What Suits a Nanobody to DNA Recombination-Mediator Protein A?

The target is bacterial DNA recombination-mediator protein A: MEISYLKQYNSNYPLALTQRLSSNAPESISAIGNLDILRNRKIGLFCSVKCPGHLILKAYDLAQALRQDNITVISGFQSPVERDCLNILLRGSQPIIICLARSMENMRLKSEYKKPLSDGCLLLLSPFINKPIRPTTATTIYRNRIVASLADSIVIIHAEPNGRIEQLSHEISAWQKPLYTFESSANDNLIGIGAKSLSIDKLSGYE
The starting binder is a nanobody, numbered, like the target, sequentially along its chain: QVQLVESGGGLVQPGRSLRLSCAASGYTLSRGITAWYRQAPGKQRELVASIFVSGRTKYADSVKGRFTISRDNGKNTVYLQMNSLKPEDTAVYYCNVAGRRYWGQGTQVTVSS

This is the structural model for those sequences.
């Protein structure tokens, strides 16, 4: 699969990155797949590594509805619940953007990506050109900011109190970007900063 | 600026056929996924058919075997051939690109005796 590059001063570079990250926007982004997906309205998806069981079940229902409704989803798909959601989404045909916390150097494509890549349903992005070849804490944090910048609206399934996803939620809120979560006492921290309650029946309204 | 213009709707008797067209400007249909949706009165808009970059197609169960989506890259146009029409196919039909971002105005299809 051929790697493309989106360079900051070229017309194909997403304006959302420079608008949100300014001097911290990556100078170049490597990509594999259909760049036209960047023109889509996109829902960003996040979940902390720790997630209460009832929210995991709701996340699976959400992923199935996103698949059925042909909604474009962008995520790192790195935490356990995020990875489970990716597996559900890959059974469908809706567009997916996977944003990596590593460079594409020496990266092998998973066999399950081949069909959605050929159908124009998948885009892999990395803000990291040569290093690292494995995710780190710092690259994961930066990658999550890239995802949040590119998304038109954000769903956080769960944010562990005082964790990385909660810290990201404060930045999303400061950007005045639409933020949604499931109504649960486990998500009171998100509701408290203004996240709206998500209704799976009305997903097309949140794009 | 992206524009989608649907045409080809009308009033037809059950069992007849119609062909809908969606002409695009400002968006190259062969580089993305194009879908047809429909919305009956009082119901939510539902996905009917999709055509992918590869040319592969996918259909809602309610229309499989009766409807065919196709793309003419030279005319930057997508079609929906609707055969064996039933009263339950009555709806406004919408063309969509860019992951639900851009929509046409819709074309009315009415199937009644």
């Amino acid at each position: 699969m051929e790697i493309s590059y989106l360079k900051q001063y070229n017309s194909n570079y997403p304006l959302a990155l420079t608008q949100r990250l300014s001097s911290n926007a990556p100078e170049s982004i490597s990509a594999i797949g259909n760049l036209d997906i960047l023109r889509n309205r996109k829902i960003g998806l996040f979940c902390s590594v720790k997630c209460p069981g009832h929210l995991i079940l709701k996340a699976y229902d959400l992923a199935q509805a996103l698949r059925q409704d042909n909604i474009t989803v962008i995520s790192g798909f790195q935490s356990p619940v995020e990875r489970d959601c990716l597996n559900i989404l890959l059974r469908g045909s809706q567009p997916i953007i996977i944003c990596l916390a590593r460079s594409m150097e020496n990266m092998r494509l998973k066999s399950e990506y081949k069909k959605p890549l050929s159908d124009g349903c998948l885009l892999l992005l990395s803000p990291f050109i040569n290093k690292p070849i494995r995710p780190t804490t710092a690259t994961t944090i930066y990658r999550n900011r890239i995802v949040a910048s590119l998304a038109d609206s954000i769903v956080i399934i769960h944010a562990e109190p005082n964790g990385r996803i909660e810290q990201l939620s404060h930045e999303i809120s400061a950007w005045q970007k639409p933020l949604y979560t499931f109504e649960s006492s486990a998500n009171d921290n998100l509701i408290g900063i203004g996240a709206k309650s998500l209704s799976i029946d009305k997903l097309s309204g949140y794009e | 600026q992206v524009q989608l213009v649907e045409s080809g709707g009308g009033l037809v008797q059950p069992g007849r056929s119609l062909r809908l067209s969606c002409a695009a400007s400002g968006y190259t249909l062969s580089r993305g996924i194009t879908a047809w949706y429909r919305q009956a009165p009082g119901k939510q808009r539902e996905l009917v058919a999709s055509i992918f970059v590869s040319g592969r197609t996918k259909y809602a169960d309610s229309v499989k075997g009766r409807f065919t989506i196709s793309r003419d890259n030279g005319k930057n146009t997508v079609y929906l051939q609707m055969n064996s029409l039933k009263p339950e196919d009555t709806a406004v039909y919408y063309c969509n690109v860019a992951g639900r971002r851009y929509w046409g105005q819709g074309t009315q299809v009415t199937v009644s005796s």

Every structure and every change in binding described here is a computed prediction; none has been measured.

What happens when two arginines are replaced together, Arg56→Asp in CDR2 and Arg100→Ser in CDR3? Predicted affinity falls, and the start remains the running best. In the start, the binder's Arg56 forms a salt bridge with the target's Asp119, though it also lies near the like-charged Lys115. Arg100 forms a salt bridge with target Glu207, and its side chain hydrogen-bonds to the backbone of Asp69. The variant has no reliable modelled pose, so its new contacts are unknown. Placing an acid near Asp119 probably invites repulsion, but the pair cannot be separated.

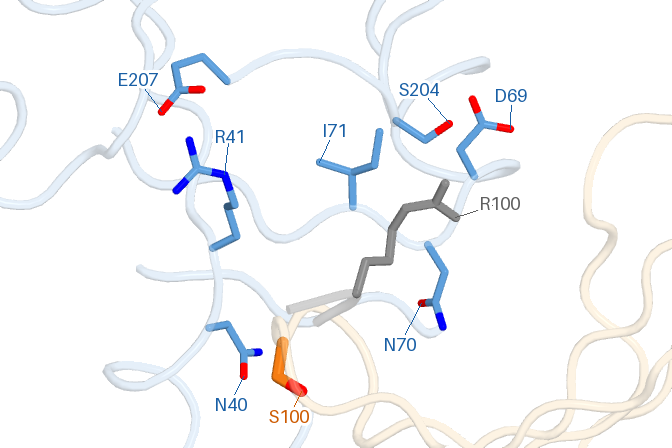
Arg100→Ser, with the old side chain in gray, the new one in orange and the target's residues, including Asp69, Ile71 and Glu207, in blue. Here and below, any dashes link polar atoms that lie close in one sampled model; some don't hold up in repeat predictions, and the text doesn't count them.

Does CDR2 tolerate an acid one turn of the chain earlier, with Val53→Asp? This substitution is predicted to be strongly deleterious, and the running best stays as it was. Val53 pairs backbone to backbone with the target's Asp119 and rests against Asp119 and Gly120. Again the variant lacks a dependable pose, so the lost contacts cannot be listed. The likely reason is charge: an aspartate here would sit close to the target's own Asp119.

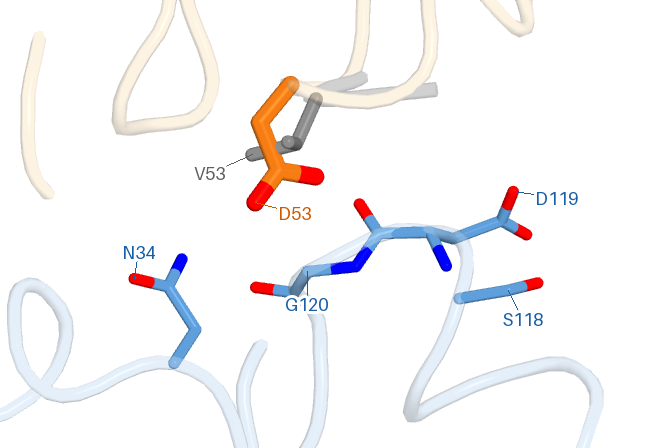
Val53→Asp, laid onto the earlier design's pose, with the target's Asn34, Ser118, Asp119 and Gly120.

What does Thr34→Asn do, at the end of CDR1? Predicted affinity rises, and the variant becomes the running best. Neither the threonine nor the asparagine makes a steady contact with the target, so the interface does not explain the gain. Any benefit may arise within the nanobody itself, but nothing here shows how.

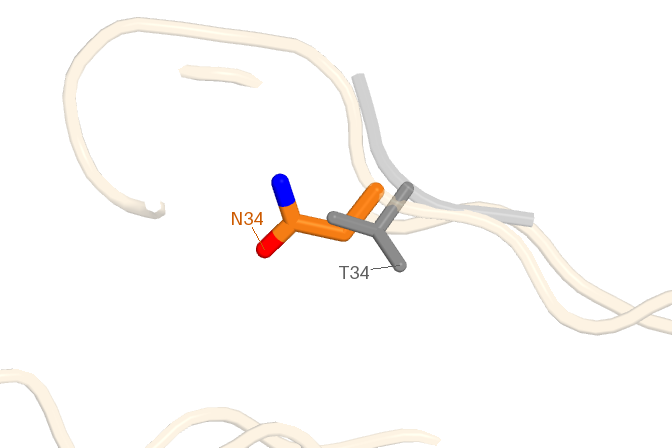
Thr34→Asn, where no target residue is close enough to be drawn.

Now two long, positively charged side chains change together: Lys58→Val in CDR2 and Arg101→Gln in CDR3. Is either charge needed? Predicted affinity drops steeply, so this pair is not carried forward. Lys58 had hydrogen-bonded to the target's Ser93, and valine makes no steady contact. Arg101 had reached the backbone of target Arg39 and formed a salt bridge with Asp152; glutamine keeps only the packing against Arg41. The loss of positive charge is a plausible cause, though the variant cannot say which position matters more.

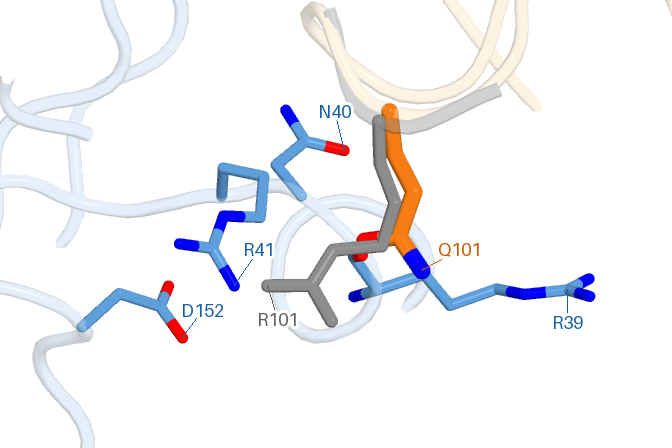
Arg101→Gln, with the target's Arg39, Asn40, Arg41 and Asp152.

Can removing a single methyl group matter, as in Ala98→Gly in CDR3? It is predicted to be strongly beneficial, and the glycine joins the running best. The alanine only grazed the target's Arg39, Asn40 and Arg41, whereas the glycine pairs backbone to backbone with Arg41. Elsewhere, the binder's Phe52 now packs against target Asn70 and Gln94, and Lys58 hydrogen-bonds to Asn70. Glycine's small size probably lets the loop sit closer to the target.

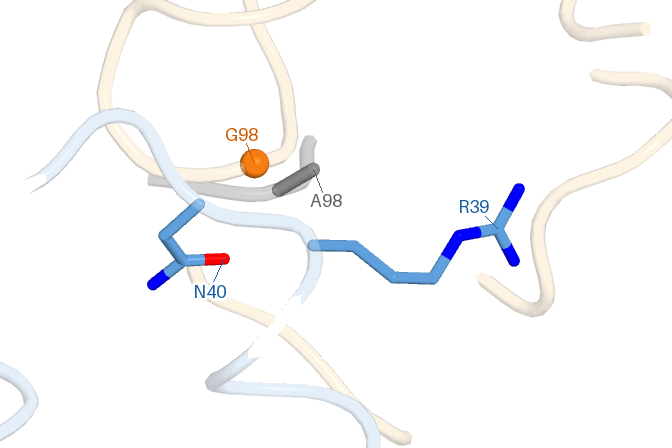
Ala98→Gly, with the target's Arg39 and Asn40.

Would a short polar residue serve in CDR1, with Arg31→Ser? Predicted affinity falls sharply, and the arginine stays. Arg31 hydrogen-bonds to the target's Asn34 through both backbone and side chain, and forms a salt bridge with Asp36. Serine keeps the backbone bond and still hydrogen-bonds to Asp36, but it carries no charge. Losing the attraction between opposite charges is the likeliest reason.

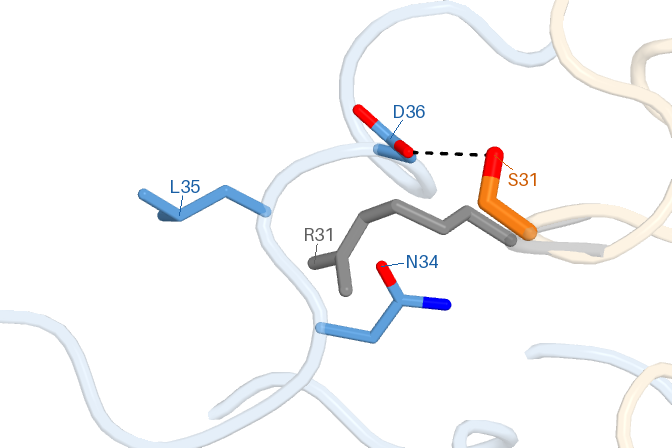
Arg31→Ser, with the target's Asn34, Leu35 and Asp36.

If an acid fails at position 53, does a large aromatic do better, as Val53→Tyr? This variant is predicted to be strongly deleterious too, so valine remains in the running best. Valine touched only the target's Gly120; tyrosine spreads over Asn34, Ile37, Gly120 and Cys121, and the binder's Tyr37 gains a hydrogen bond to target Asp69. Yet Arg31 loses both its hydrogen bonds to Asn34, and Phe52 leaves Asn70. The added bulk probably disturbs its neighbours more than its own contacts repay.

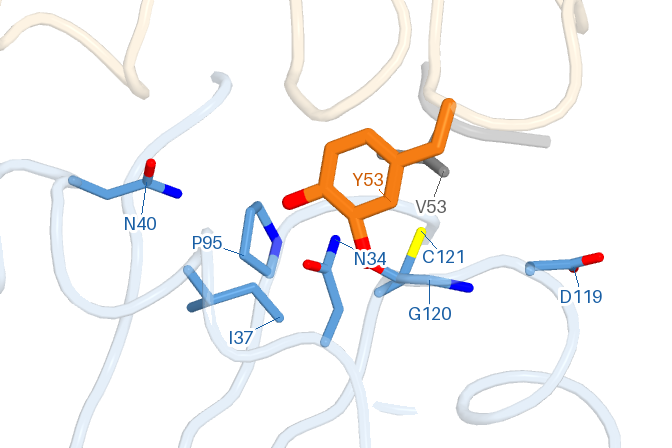
Val53→Tyr, with target residues including Asn34, Ile37, Asp119, Gly120 and Cys121.

What if Arg100 in CDR3 is cut back on its own, as Arg100→Ala? Predicted affinity decreases markedly, and the running best is unchanged. In the current pose Arg100 lies against the target's Ile71 and Ser204, while alanine makes only slight contact with Arg41 and Ser204. The hydrogen bond from the binder's Lys58 to Asn70 disappears as well. Alanine is probably too short to fill the space the arginine covered.

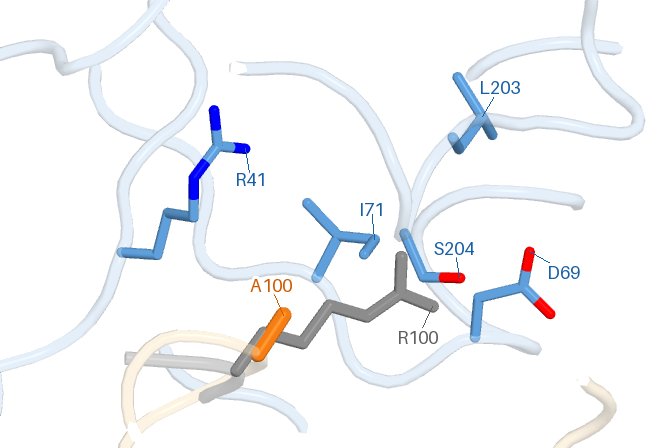
Arg100→Ala, with the target's Arg41, Asp69, Ile71, Leu203 and Ser204.

At the end of CDR3, can a greasy but non-aromatic residue stand in, with Tyr102→Leu? The substitution is predicted to be strongly deleterious and is dropped. Tyr102 only brushes the target's Arg39, and leucine touches nothing steadily. The variant also settles into a different pose, so the direct contacts tell little of the story. Losing the aromatic ring may matter, perhaps to the shape of the loop.

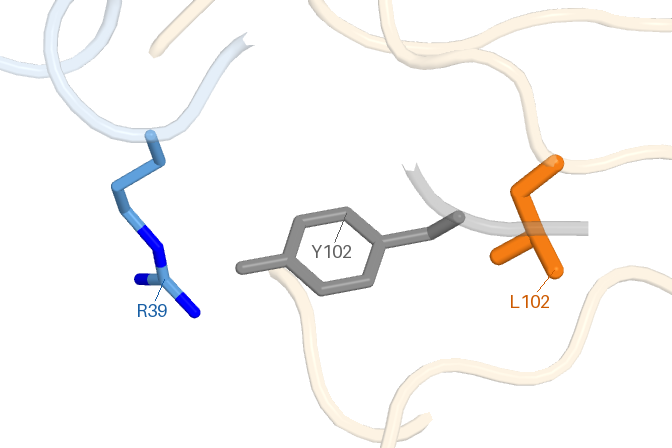
Tyr102→Leu, with the target's Arg39.

Two substitutions arrive together next: Phe52→Ile in CDR2 and Gly99→Ser in CDR3. Do they help? Predicted affinity increases, and both enter the running best. Phe52 had packed against the target's Asn70, Ser93 and Gln94; isoleucine packs against Ser93, Asp119 and Cys121. Gly99 barely met the target, but Ser99 packs on Asn40 and hydrogen-bonds to Thr72 and to the backbone of Asn70. Further hydrogen bonds appear from the binder's Tyr37, Ser54 and Lys58. A small polar side chain plausibly suits the polar surroundings of position 99, but the gain cannot be divided between the two changes.

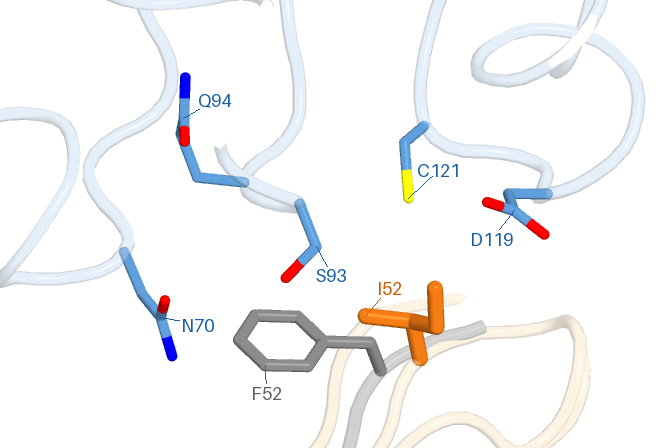
Phe52→Ile, with the target's Asn70, Ser93, Gln94, Asp119 and Cys121.

Does a long, charged residue fare differently at position 102, as Tyr102→Lys? Predicted affinity again falls sharply, and the tyrosine is kept. Its light touch on the target's Arg39 vanishes. The binder's Tyr27 gains a hydrogen bond to Asp36, but Gly98 loses its backbone pairing with Arg41, and the side chains of Lys58 and Arg101 lose bonds to the backbones of Gln68 and Arg39. As with leucine, the missing aromatic ring is a reasonable suspect.

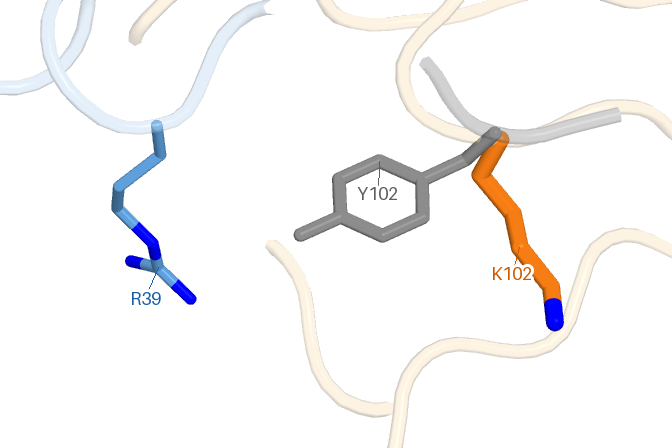
Tyr102→Lys, with the target's Arg39.

Is the hydroxyl of Ser54 in CDR2 needed, or will Ser54→Ala do? The substitution is predicted to be neutral, so the running best keeps its serine. Ser54 hydrogen-bonds to the target's Asp119 and packs on it. Alanine keeps the packing and pairs with Asp119 backbone to backbone instead, which may make up for the lost bond.

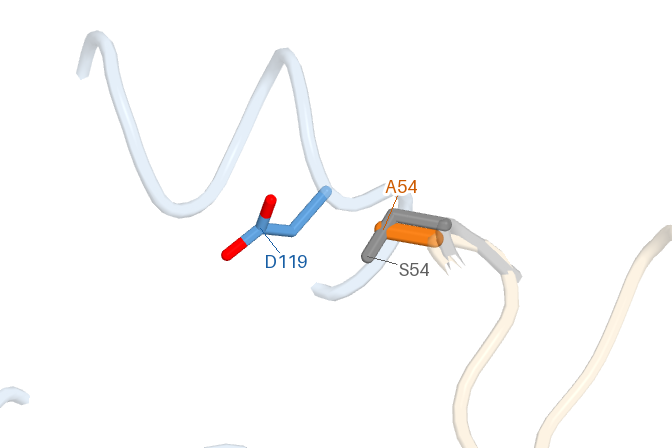
Ser54→Ala, with the target's Asp119.

What of a buried-looking CDR1 position, with Ile33→Arg? Predicted affinity falls steeply, and the isoleucine stays. It packs against the target's Asn70 and Pro95; arginine stays on Asn70 and adds a hydrogen bond there, but leaves Pro95. Hydrogen bonds from the binder's Tyr37, Ser50 and Lys58 are lost too. A large charged side chain probably suits this spot poorly, where a compact nonpolar one fitted.

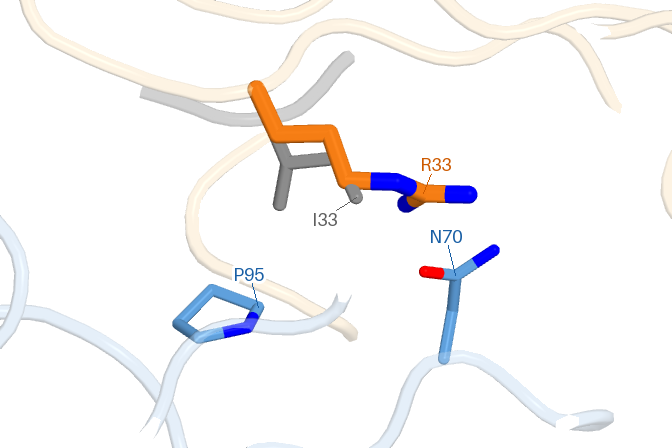
Ile33→Arg, with the target's Asn70 and Pro95.

Can one positive residue replace another in CDR3, as Arg101→Lys? The variant is predicted to be about neutral, and the running best does not change. Arg101 packs on the target's Asn40 and Arg41, bonds to the backbones of Arg39 and Asn40, and forms a salt bridge with Asp152, despite Lys42 nearby. Lysine shows only the packing. Its retained positive charge may explain why so little is lost overall.

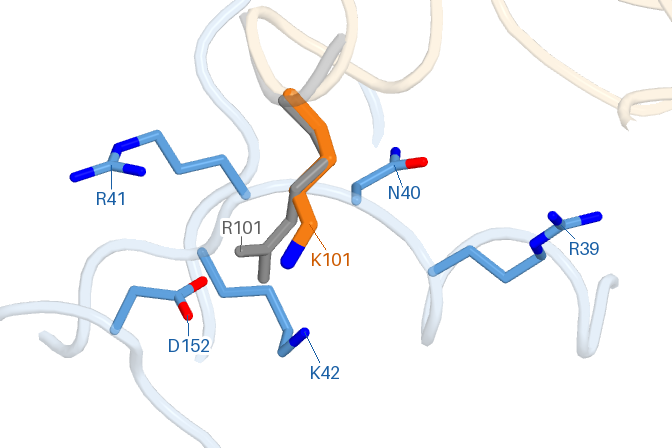
Arg101→Lys, with the target's Arg39, Asn40, Arg41, Lys42 and Asp152.

What follows from changing charge at two CDR2 positions, Ile52→Arg with Lys58→Glu? The pair is predicted to be strongly deleterious and is set aside. Arg52 gains hydrogen bonds to the target's Ser93 but no longer packs on Asp119. Glu58 also bonds to Ser93, giving up Lys58's bonds to Asn70 and to the backbones of Arg67 and Gln68. The binder's Ser50 and Ser54 lose their bonds to Asn70 and Asp119. Swapping a nonpolar residue for a charged one and reversing a charge could each hurt; their shares are unknown.

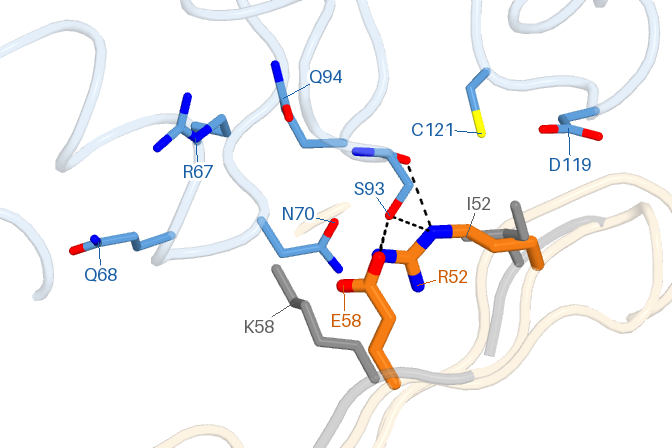
Ile52→Arg and Lys58→Glu, with target residues including Arg67, Asn70, Ser93, Asp119 and Cys121.

Does a larger aromatic ring improve CDR1, with Tyr27→Trp? No real change in affinity is predicted, so tyrosine remains. Both residues pack on the target's Arg39, and one flat aromatic side chain seems to serve there as well as the other.

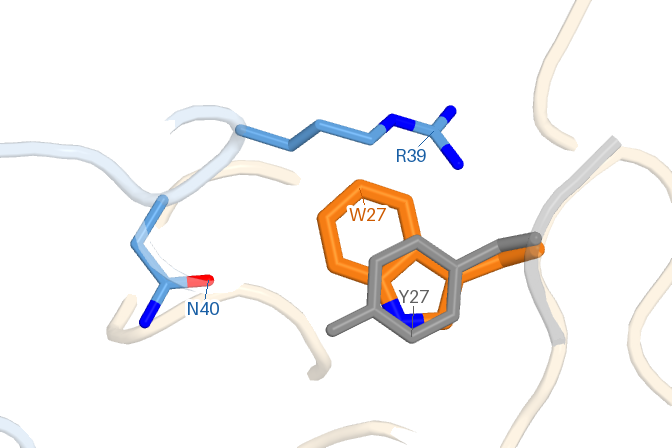
Tyr27→Trp, with the target's Arg39 and Asn40.

Finally for position 101, is a short polar residue enough, as Arg101→Ser? Predicted affinity decreases, and the arginine is retained. Serine still packs on the target's Asn40 and Arg41 and bonds to the backbone of Arg41, but the salt bridge with Asp152 and the bonds to the backbones of Arg39 and Asn40 are gone. Gly98 also loses its pairing with Arg41, although Ser99 now packs on Pro95. Since lysine is roughly neutral here, the loss of length and positive charge is the likelier cause.

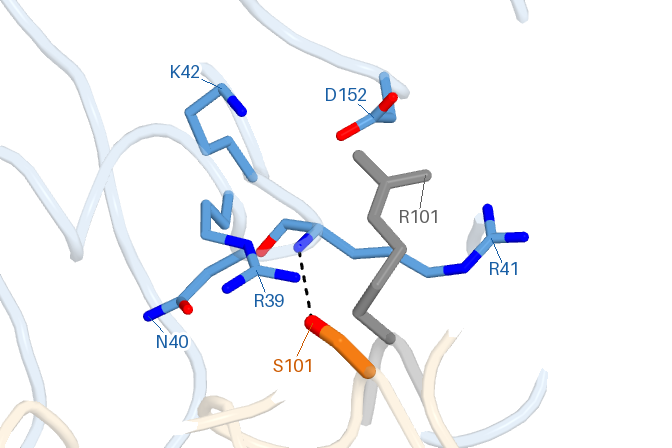
Arg101→Ser, with the target's Arg39, Asn40, Arg41, Lys42 and Asp152.

The overall best design carries Thr34→Asn, Phe52→Ile, Ala98→Gly and Gly99→Ser, and its predicted affinity is far above the start's: QVQLVESGGGLVQPGRSLRLSCAASGYTLSRGINAWYRQAPGKQRELVASIIVSGRTKYADSVKGRFTISRDNGKNTVYLQMNSLKPEDTAVYYCNVGSRRYWGQGTQVTVSS

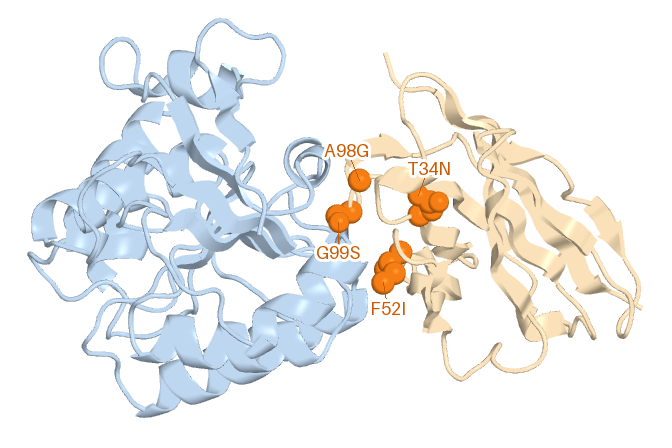
The whole final complex, with the target in pale blue, the binder in pale orange and the side chains that differ from the start as orange spheres.

What, then, does this target want from a binder? The predictions favor positive side chains at 31, facing the target's Asp36, and at 101, where arginine and lysine do about equally well. They favor arginine at 100, where alanine is too little, and lysine at 58, though 58 was only ever changed alongside another residue. Arg56, beside Asp119, also looks worth keeping, with the same doubt. Compact nonpolar residues suit 33 and 53; isoleucine at 52 came in with Ser99, so their credit is shared. An aromatic suits 27, and tyrosine is the safe choice at 102. Glycine at 98 lets the loop pair with Arg41, while 54 accepts serine or alanine. Asn34 helps for reasons the contacts do not reveal. The things to avoid are an acid or added bulk at 53, a charged residue at 33, and the loss of positive charge at 31 or 101.